# Designing a minibinder against a Cellvibrio RelE/ParE toxin

The target was a type II toxin-antitoxin system RelE/ParE family toxin from Cellvibrio.

Target sequence: MRYRISHEASMDLARIYWHGAAKFGEQQAERYYQLLIEQFEKISNAPLAFQSVNNVREGYRRSVCGADSIYYRISNQDGAVEIMRILGRQDLSENL

Starting binder: MDFEKKFEELLKAFKEGKINKDELYKKAAKINQEFLNENSGKSKAGKGFFAFFFRMLRRIAKLA

Computed backbone of the complex, before any changes:
Amino acid sequence: MRYRISHEASMDLARIYWHGAAKFGEQQAERYYQLLIEQFEKISNAPLAFQSVNNVREGYRRSVCGADSIYYRISNQDGAVEIMRILGRQDLSENL
Amino acid sequence: MDFEKKFEELLKAFKEGKINKDELYKKAAKINQEFLNENSGKSKAGKGFFAFFFRMLRRIAKLA
């Protein structure tokens, strides 16, 4: 087991797909969805390779994929990567 | 686990009016979460993994 995704992050994925499909078409949205999933695997293979963002949330790290930031943590329970949110880089700026 | 069967039952419930669009979205995201979590770290070489995701997402997008 390399990663787990939260329910909130799975809803983020669906939102990103629907937005992308509506704006750029299904083919482009599917390519981007695949890139996000592949980034989850990259994170799980090197969980310490990406920047800590404790100022956003204690214990969280961030990995950038395209226009989105993937926020994750490493479980103290079993060492698995937990994908917590996937937020647009522009959206996060607007919410701060 | 039979995630395709879960998804087809969810779509049937929506088409029959038993759940609304917001419930469809939330429940589909839950199925997607379960599928990803059961398949994390497994080989993607056969492409069956992504075929399921794309089928599910395309069908939900067409209902939106």
């Amino acid at each position: 087991m390399r990663y787990r995704i939260s329910h909130e992050a799975s809803m983020d994925l669906a939102r990103i797909y629907w937005h992308g499909a509506a704006k750029f078409g299904e083919q482009q949205a599917e390519r981007y969805y695949q890139l996000l999933i592949e980034q989850f695997e990259k994170i799980s293979n090197a969980p310490l390779a990406f920047q800590s963002v404790n100022n956003v949330r204690e214990g969280y790290r961030r990995s950038v994929c395209g226009a989105d930031s993937i926020y994750y943590r490493i479980s103290n329970q079993d060492g698995a990567v937990e994908i917590m949110r996937i937020l647009g880089r522009q959206d996060l700026s607007e919410n701060l | 686990m039979d995630f395709e069967k879960k998804f087809e039952e969810l779509l049937k419930a929506f088409k029959e009016g038993k759940i609304n669009k917001d419930e469809l979205y939330k429940k589909a995201a839950k199925i997607n979460q379960e599928f990803l979590n059961e398949n994390s770290g497994k080989s993607k070489a056969g492409k069956g993994f992504f075929a399921f995701f794309f089928r599910m997402l395309r069908r939900i997008a067409k209902l939106a």

Every structure and outcome here was computed, and none was measured.

## Helix 2 and the loop beyond it

Round 1 paired A29E with N32D in the binder's helix 2, for a large predicted loss. In the baseline, A29 had rested against target M11 with its backbone hydrogen-bonded to target S10, while N32 hydrogen-bonded to target Y33. The variant could not be placed reliably on the target. Burying acidic groups may have been costly, though neither edit was tested alone.

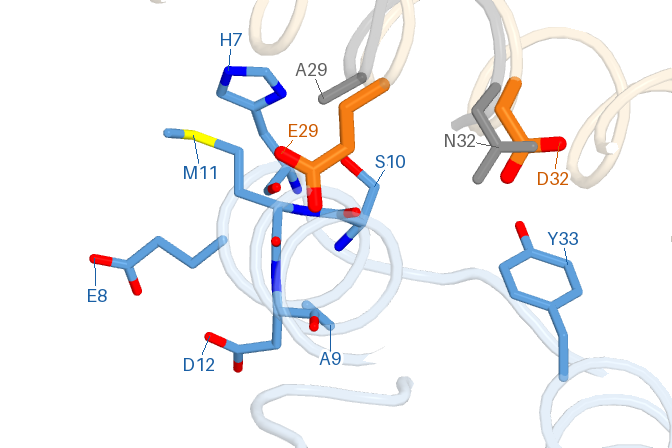
A29E and N32D laid onto the earlier pose near target S10, M11 and Y33, with old side chains gray, new ones orange and target residues blue. Only one of the repeated predictions is pictured each time, with dashes for its possible hydrogen bonds; the text follows the consensus of the predictions, so the two can differ.

In round 2, L36Y was expected to make a much weaker binder. The helix 2 leucine had nestled against target I5 and I37, and with tyrosine there was no convincing bound structure. That hydrophobic patch probably lacked room for a ring and its hydroxyl.

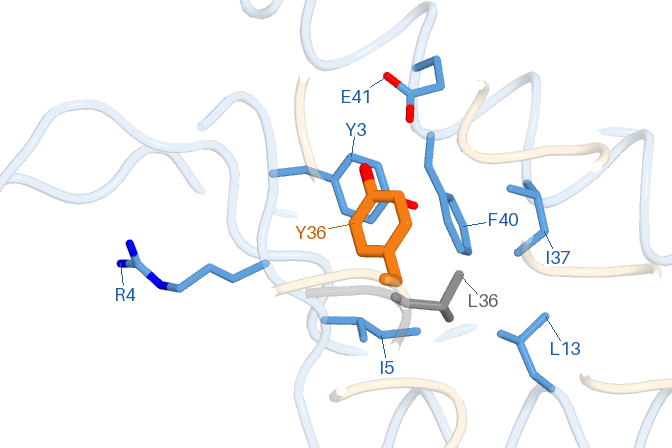
L36Y laid onto the earlier pose near target I5, I37 and F40.

Round 3 tried G41L in the binder's loop, with essentially no predicted change. Glycine's backbone hydrogen bond to target E41 gave way to leucine lying against target R2, apparently an even trade. The baseline kept its glycine.

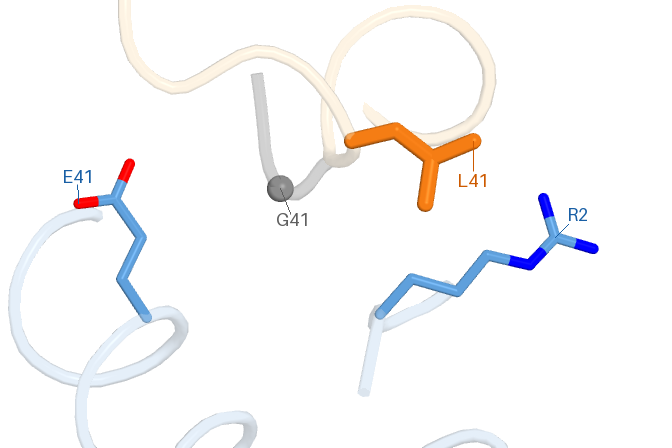
G41L with target R2 and E41.

Round 4 combined S40L in the loop with F50I in helix 3, and the result was a predicted loss. Leucine still touched target Y3 but could not supply serine's hydrogen bond to that residue's backbone. Where F50 had covered target Q34 and I37, the smaller isoleucine only grazed target Y33. Binder L36 and F49 also came away from target I37, so both polar anchoring and hydrophobic packing may have suffered.

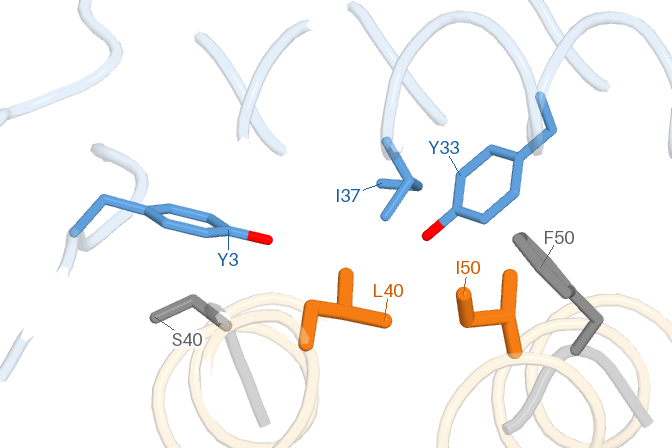
S40L and F50I near target Y3, Y33 and I37, with the old binder laid onto the new pose.

## Helix 2 along the target's first strand

N37D, in round 5, brought a large predicted loss. Binder N37 had lain against target R4 and hydrogen-bonded to the backbone of target I5. Aspartate has nearly the same shape, yet the variant found no dependable pose, even with an arginine nearby to complement its charge. The likely missing piece was asparagine's amide, which can donate a hydrogen bond where aspartate can only accept.

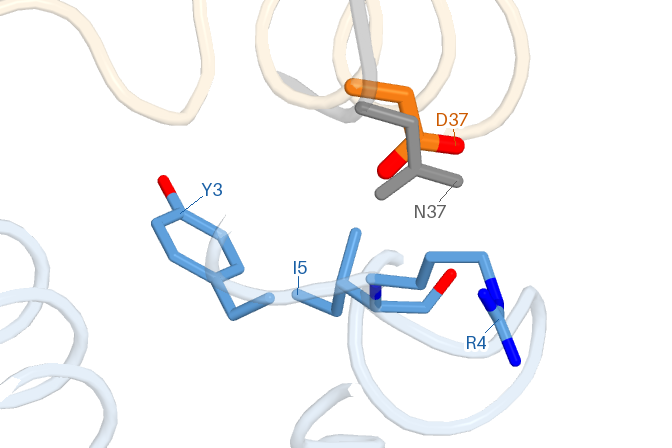
N37D laid onto the earlier pose beside target Y3, R4 and I5.

Round 6 made N37R together with I60D, and this variant was expected to be a far weaker binder. Its placement on the target was uncertain. Arginine put a long, positive side chain beside target R4, while aspartate replaced a helix 3 isoleucine that had leaned on target W18. Either could have been responsible, but both results at binder position 37 fit a need for a compact, neutral amide.

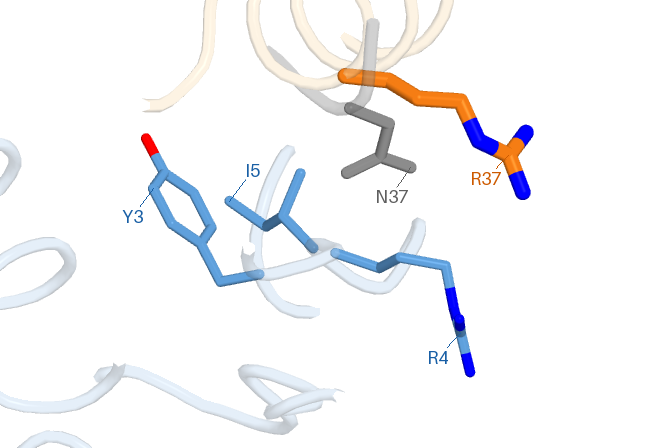
N37R beside target Y3, R4 and I5.

Round 7 reversed a helix 2 charge with K30E, leaving predicted binding about level. Lysine had rested on target H7, which glutamate only brushed, and a few contacts shifted elsewhere. The charge here seemed to matter little, and the starting design remained the baseline.

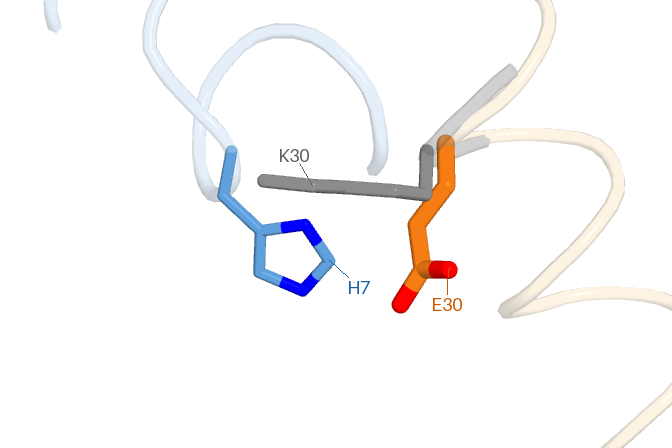
K30E next to target H7.

## Helix 3 and the loop before it

Round 8 introduced L57A in helix 3, producing a predicted gain. Leucine had pressed against target Y17 and Y33, whereas alanine made only light contact with target W18. Meanwhile, binder F54 reached target A14 and Y17, and binder N32 gained a hydrogen bond to target S10, although binder F49, F50 and F53 gave up some packing. Removing bulk may have let the helix settle more comfortably against the target's aromatic rings. L57A entered the baseline.

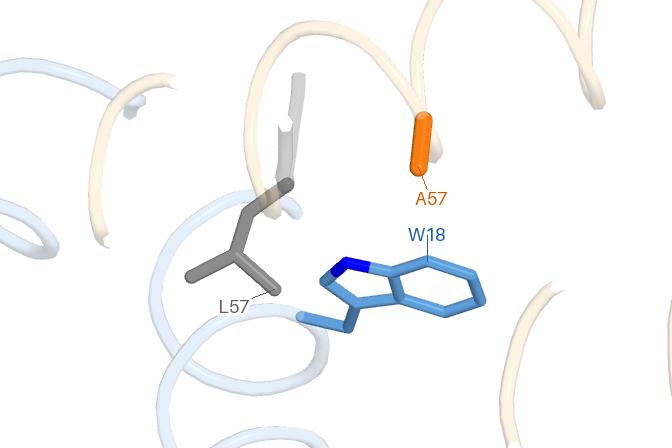
L57A near target W18, with the old binder laid onto the new pose.

With S40Y in round 9, the design was expected to be a weaker binder. Tyrosine touched both target R2 and Y3 but lost serine's hydrogen bond to the Y3 backbone. The bonds from binder G41 to target E41 and binder N32 to target S10 also disappeared. As in round 4, extra bulk seemed a poor substitute for a short hydroxyl close to the strand.

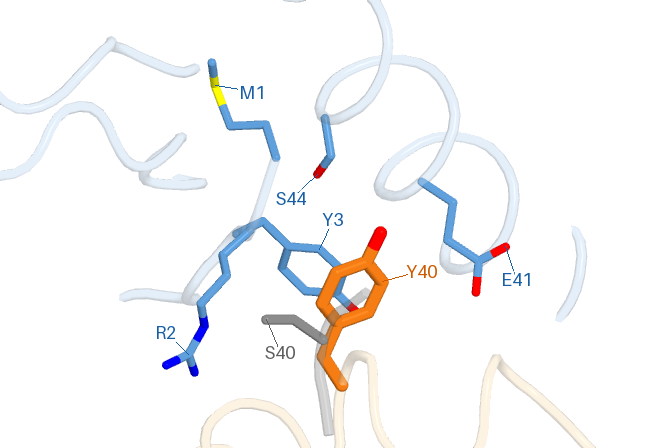
S40Y near target R2, Y3 and E41.

Round 10 joined Q33T in helix 2 to R59K in helix 3, giving a predicted loss. Binder Q33 had stretched across target I5, S6 and H7 and hydrogen-bonded to the I5 backbone. Threonine still touched I5 and bonded to target S10, but apparently lacked the reach for the rest. Lysine also failed to keep binder R59's salt bridge to target E26, so the cost could not be assigned to one edit.

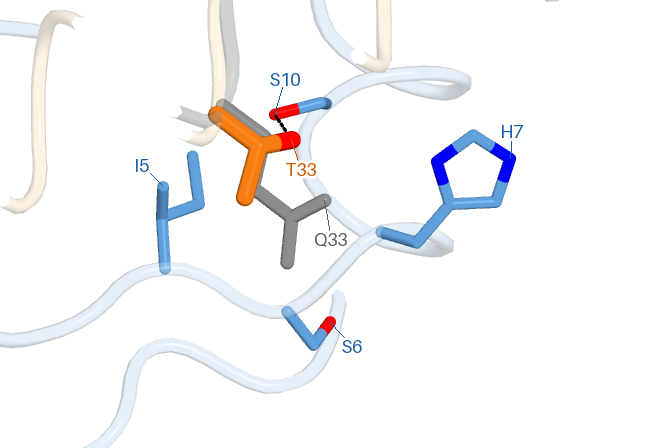
Q33T with target I5, S6, H7 and S10.

G41L and F54H came together in round 11, and the predicted loss was large. Binder F54 had sat among target L13, A14, Y17 and Y33, while the smaller, more polar histidine touched only target Y17 and W18. The loop leucine lost glycine's bond to target E41 and found no lasting partner. Since G41L alone had been neutral on the earlier baseline, F54H was the likelier cause.

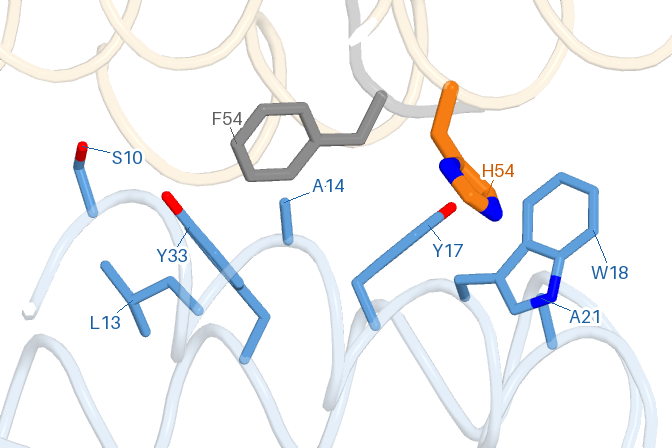
F54H among target L13, A14, Y17, W18 and Y33.

## The binder's helices around target M11 and W18

Round 12 paired Y25F in helix 2 with A61R in helix 3, and the variant was expected to be a stronger binder. In this baseline, binder Y25 had hydrogen-bonded to the backbone of target M11 and contacted target M11, A14 and W18. Phenylalanine merely skimmed M11. Arginine, replacing an alanine with no stable contact, lay along target W18 and A21 and formed a salt bridge with target E26. Farther away, binder N37 and S40 bonded to target R2, and binder K44 paired with target E41. The contacts made A61R the more plausible contributor, though the edits were not separated. Both were carried forward.

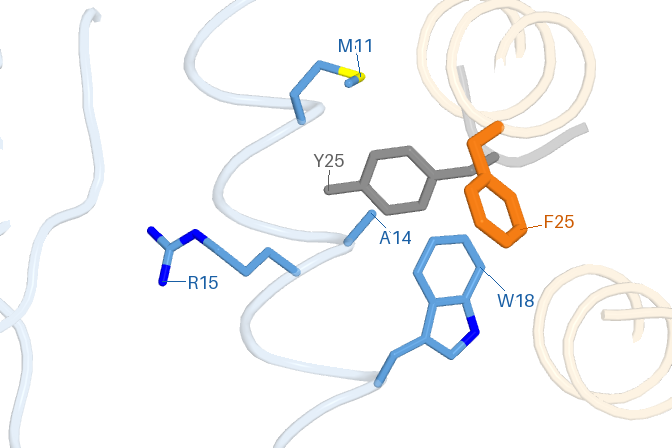
Y25F near target M11, A14 and W18.

Round 13 made F25Y and A29R, both in helix 2, for a predicted gain. The restored tyrosine lay against target W18. Alanine had offered a backbone bond to target S10 and contact with target M11, while arginine hydrogen-bonded to S10 and extended across S10, M11 and A14. Its long side chain can cover nonpolar surface and still present a polar tip. Binder Q33 gained a bond to target S10 too, and this variant became the baseline.

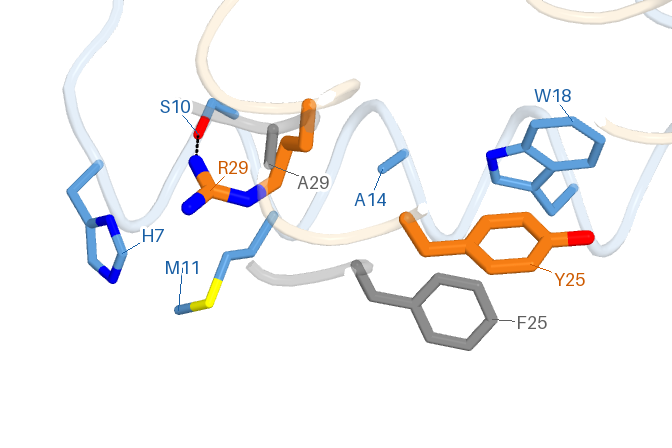
A29R and F25Y near target S10, M11, A14 and W18.

In round 14, R29A alone led to a predicted loss. Alanine made only glancing contact with target S10 and M11, and the hydrogen bonds to S10 from binder positions 29 and 33 both vanished. With Y25 held constant, this showed that arginine itself contributed to the predicted binding, so it stayed.

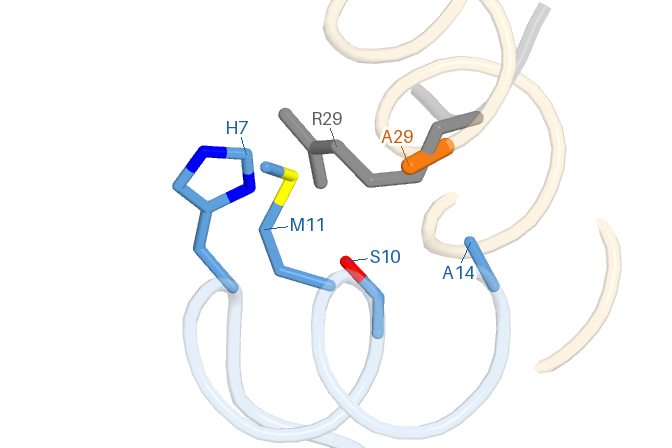
R29A beside target S10, M11 and A14.

Round 15 tried A57L with K62R in helix 3, yielding what was expected to be a much weaker binder. Leucine touched target Y17 and W18 just as alanine had, and arginine added a salt bridge to target E26 where lysine had no regular partner. However, binder F49 lost target I37 and binder F53 lost target Y17. Crowding by leucine would agree with round 8, though K62R was not tested separately.

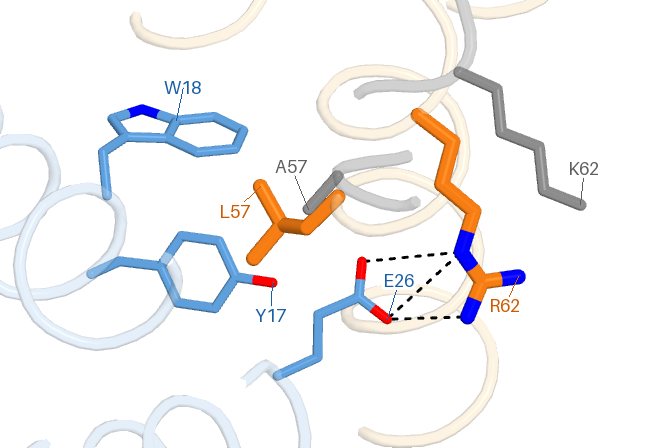
A57L and K62R with target Y17, W18 and E26.

Round 16 combined L36F in helix 2 with A57S in helix 3, and a large predicted loss followed. No trustworthy bound pose emerged. Phenylalanine may have overfilled leucine's site at target I5 and I37, as suspected for tyrosine in round 2. Serine also brought a hydroxyl to where alanine had met target Y17 and W18, so the cause remained ambiguous.

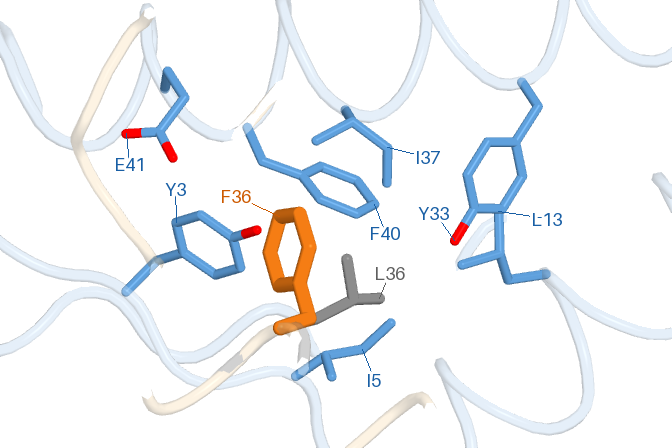
L36F laid onto the earlier pose near target I5, Y33, I37 and F40.

## The whole interface

The best design came from round 13 and differed from the start by A29R, L57A and A61R. It was expected to be a far stronger binder than the starting design, and its interface was modelled with confidence.

Final binder: MDFEKKFEELLKAFKEGKINKDELYKKARKINQEFLNENSGKSKAGKGFFAFFFRMARRIRKLA

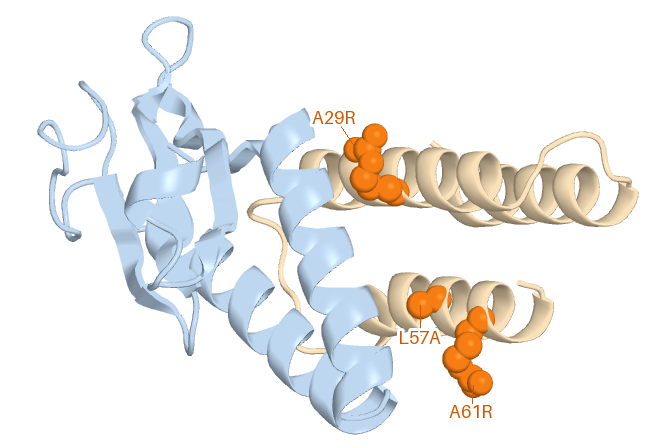
The final complex, with the target pale blue, the binder pale orange and side chains that differ from the start as orange spheres.

Along the target's first strand, the predictions favored well-placed hydrogen-bonding groups: binder Q33 and N37 for the backbone of target I5, and a small S40 for that of target Y3. They disfavored charge at binder position 37 and bulk at 40, while the edits tried at 30 and 41 made little difference on their own.

On the target's helices, the predictions favored hydrophobic side chains of the right size. Binder L36 suited target I5 and I37, and both variants with a ring there fared badly. Binder F49, F50, F53 and F54 covered the surface around target Y17, Y33 and I37, with Y25 and I60 against target W18. Beside target Y17 and W18, a small alanine at binder position 57 was preferred to leucine.

Around that core, the predictions favored arginine at binder position 29, spanning target S10, M11 and A14, and less certainly at 61, where it joined binder R58 in pairing with target E26 and E30. They argued against crowding the core or making it more polar, and against trading a hydrogen bond to the strand for a bigger side chain at position 40.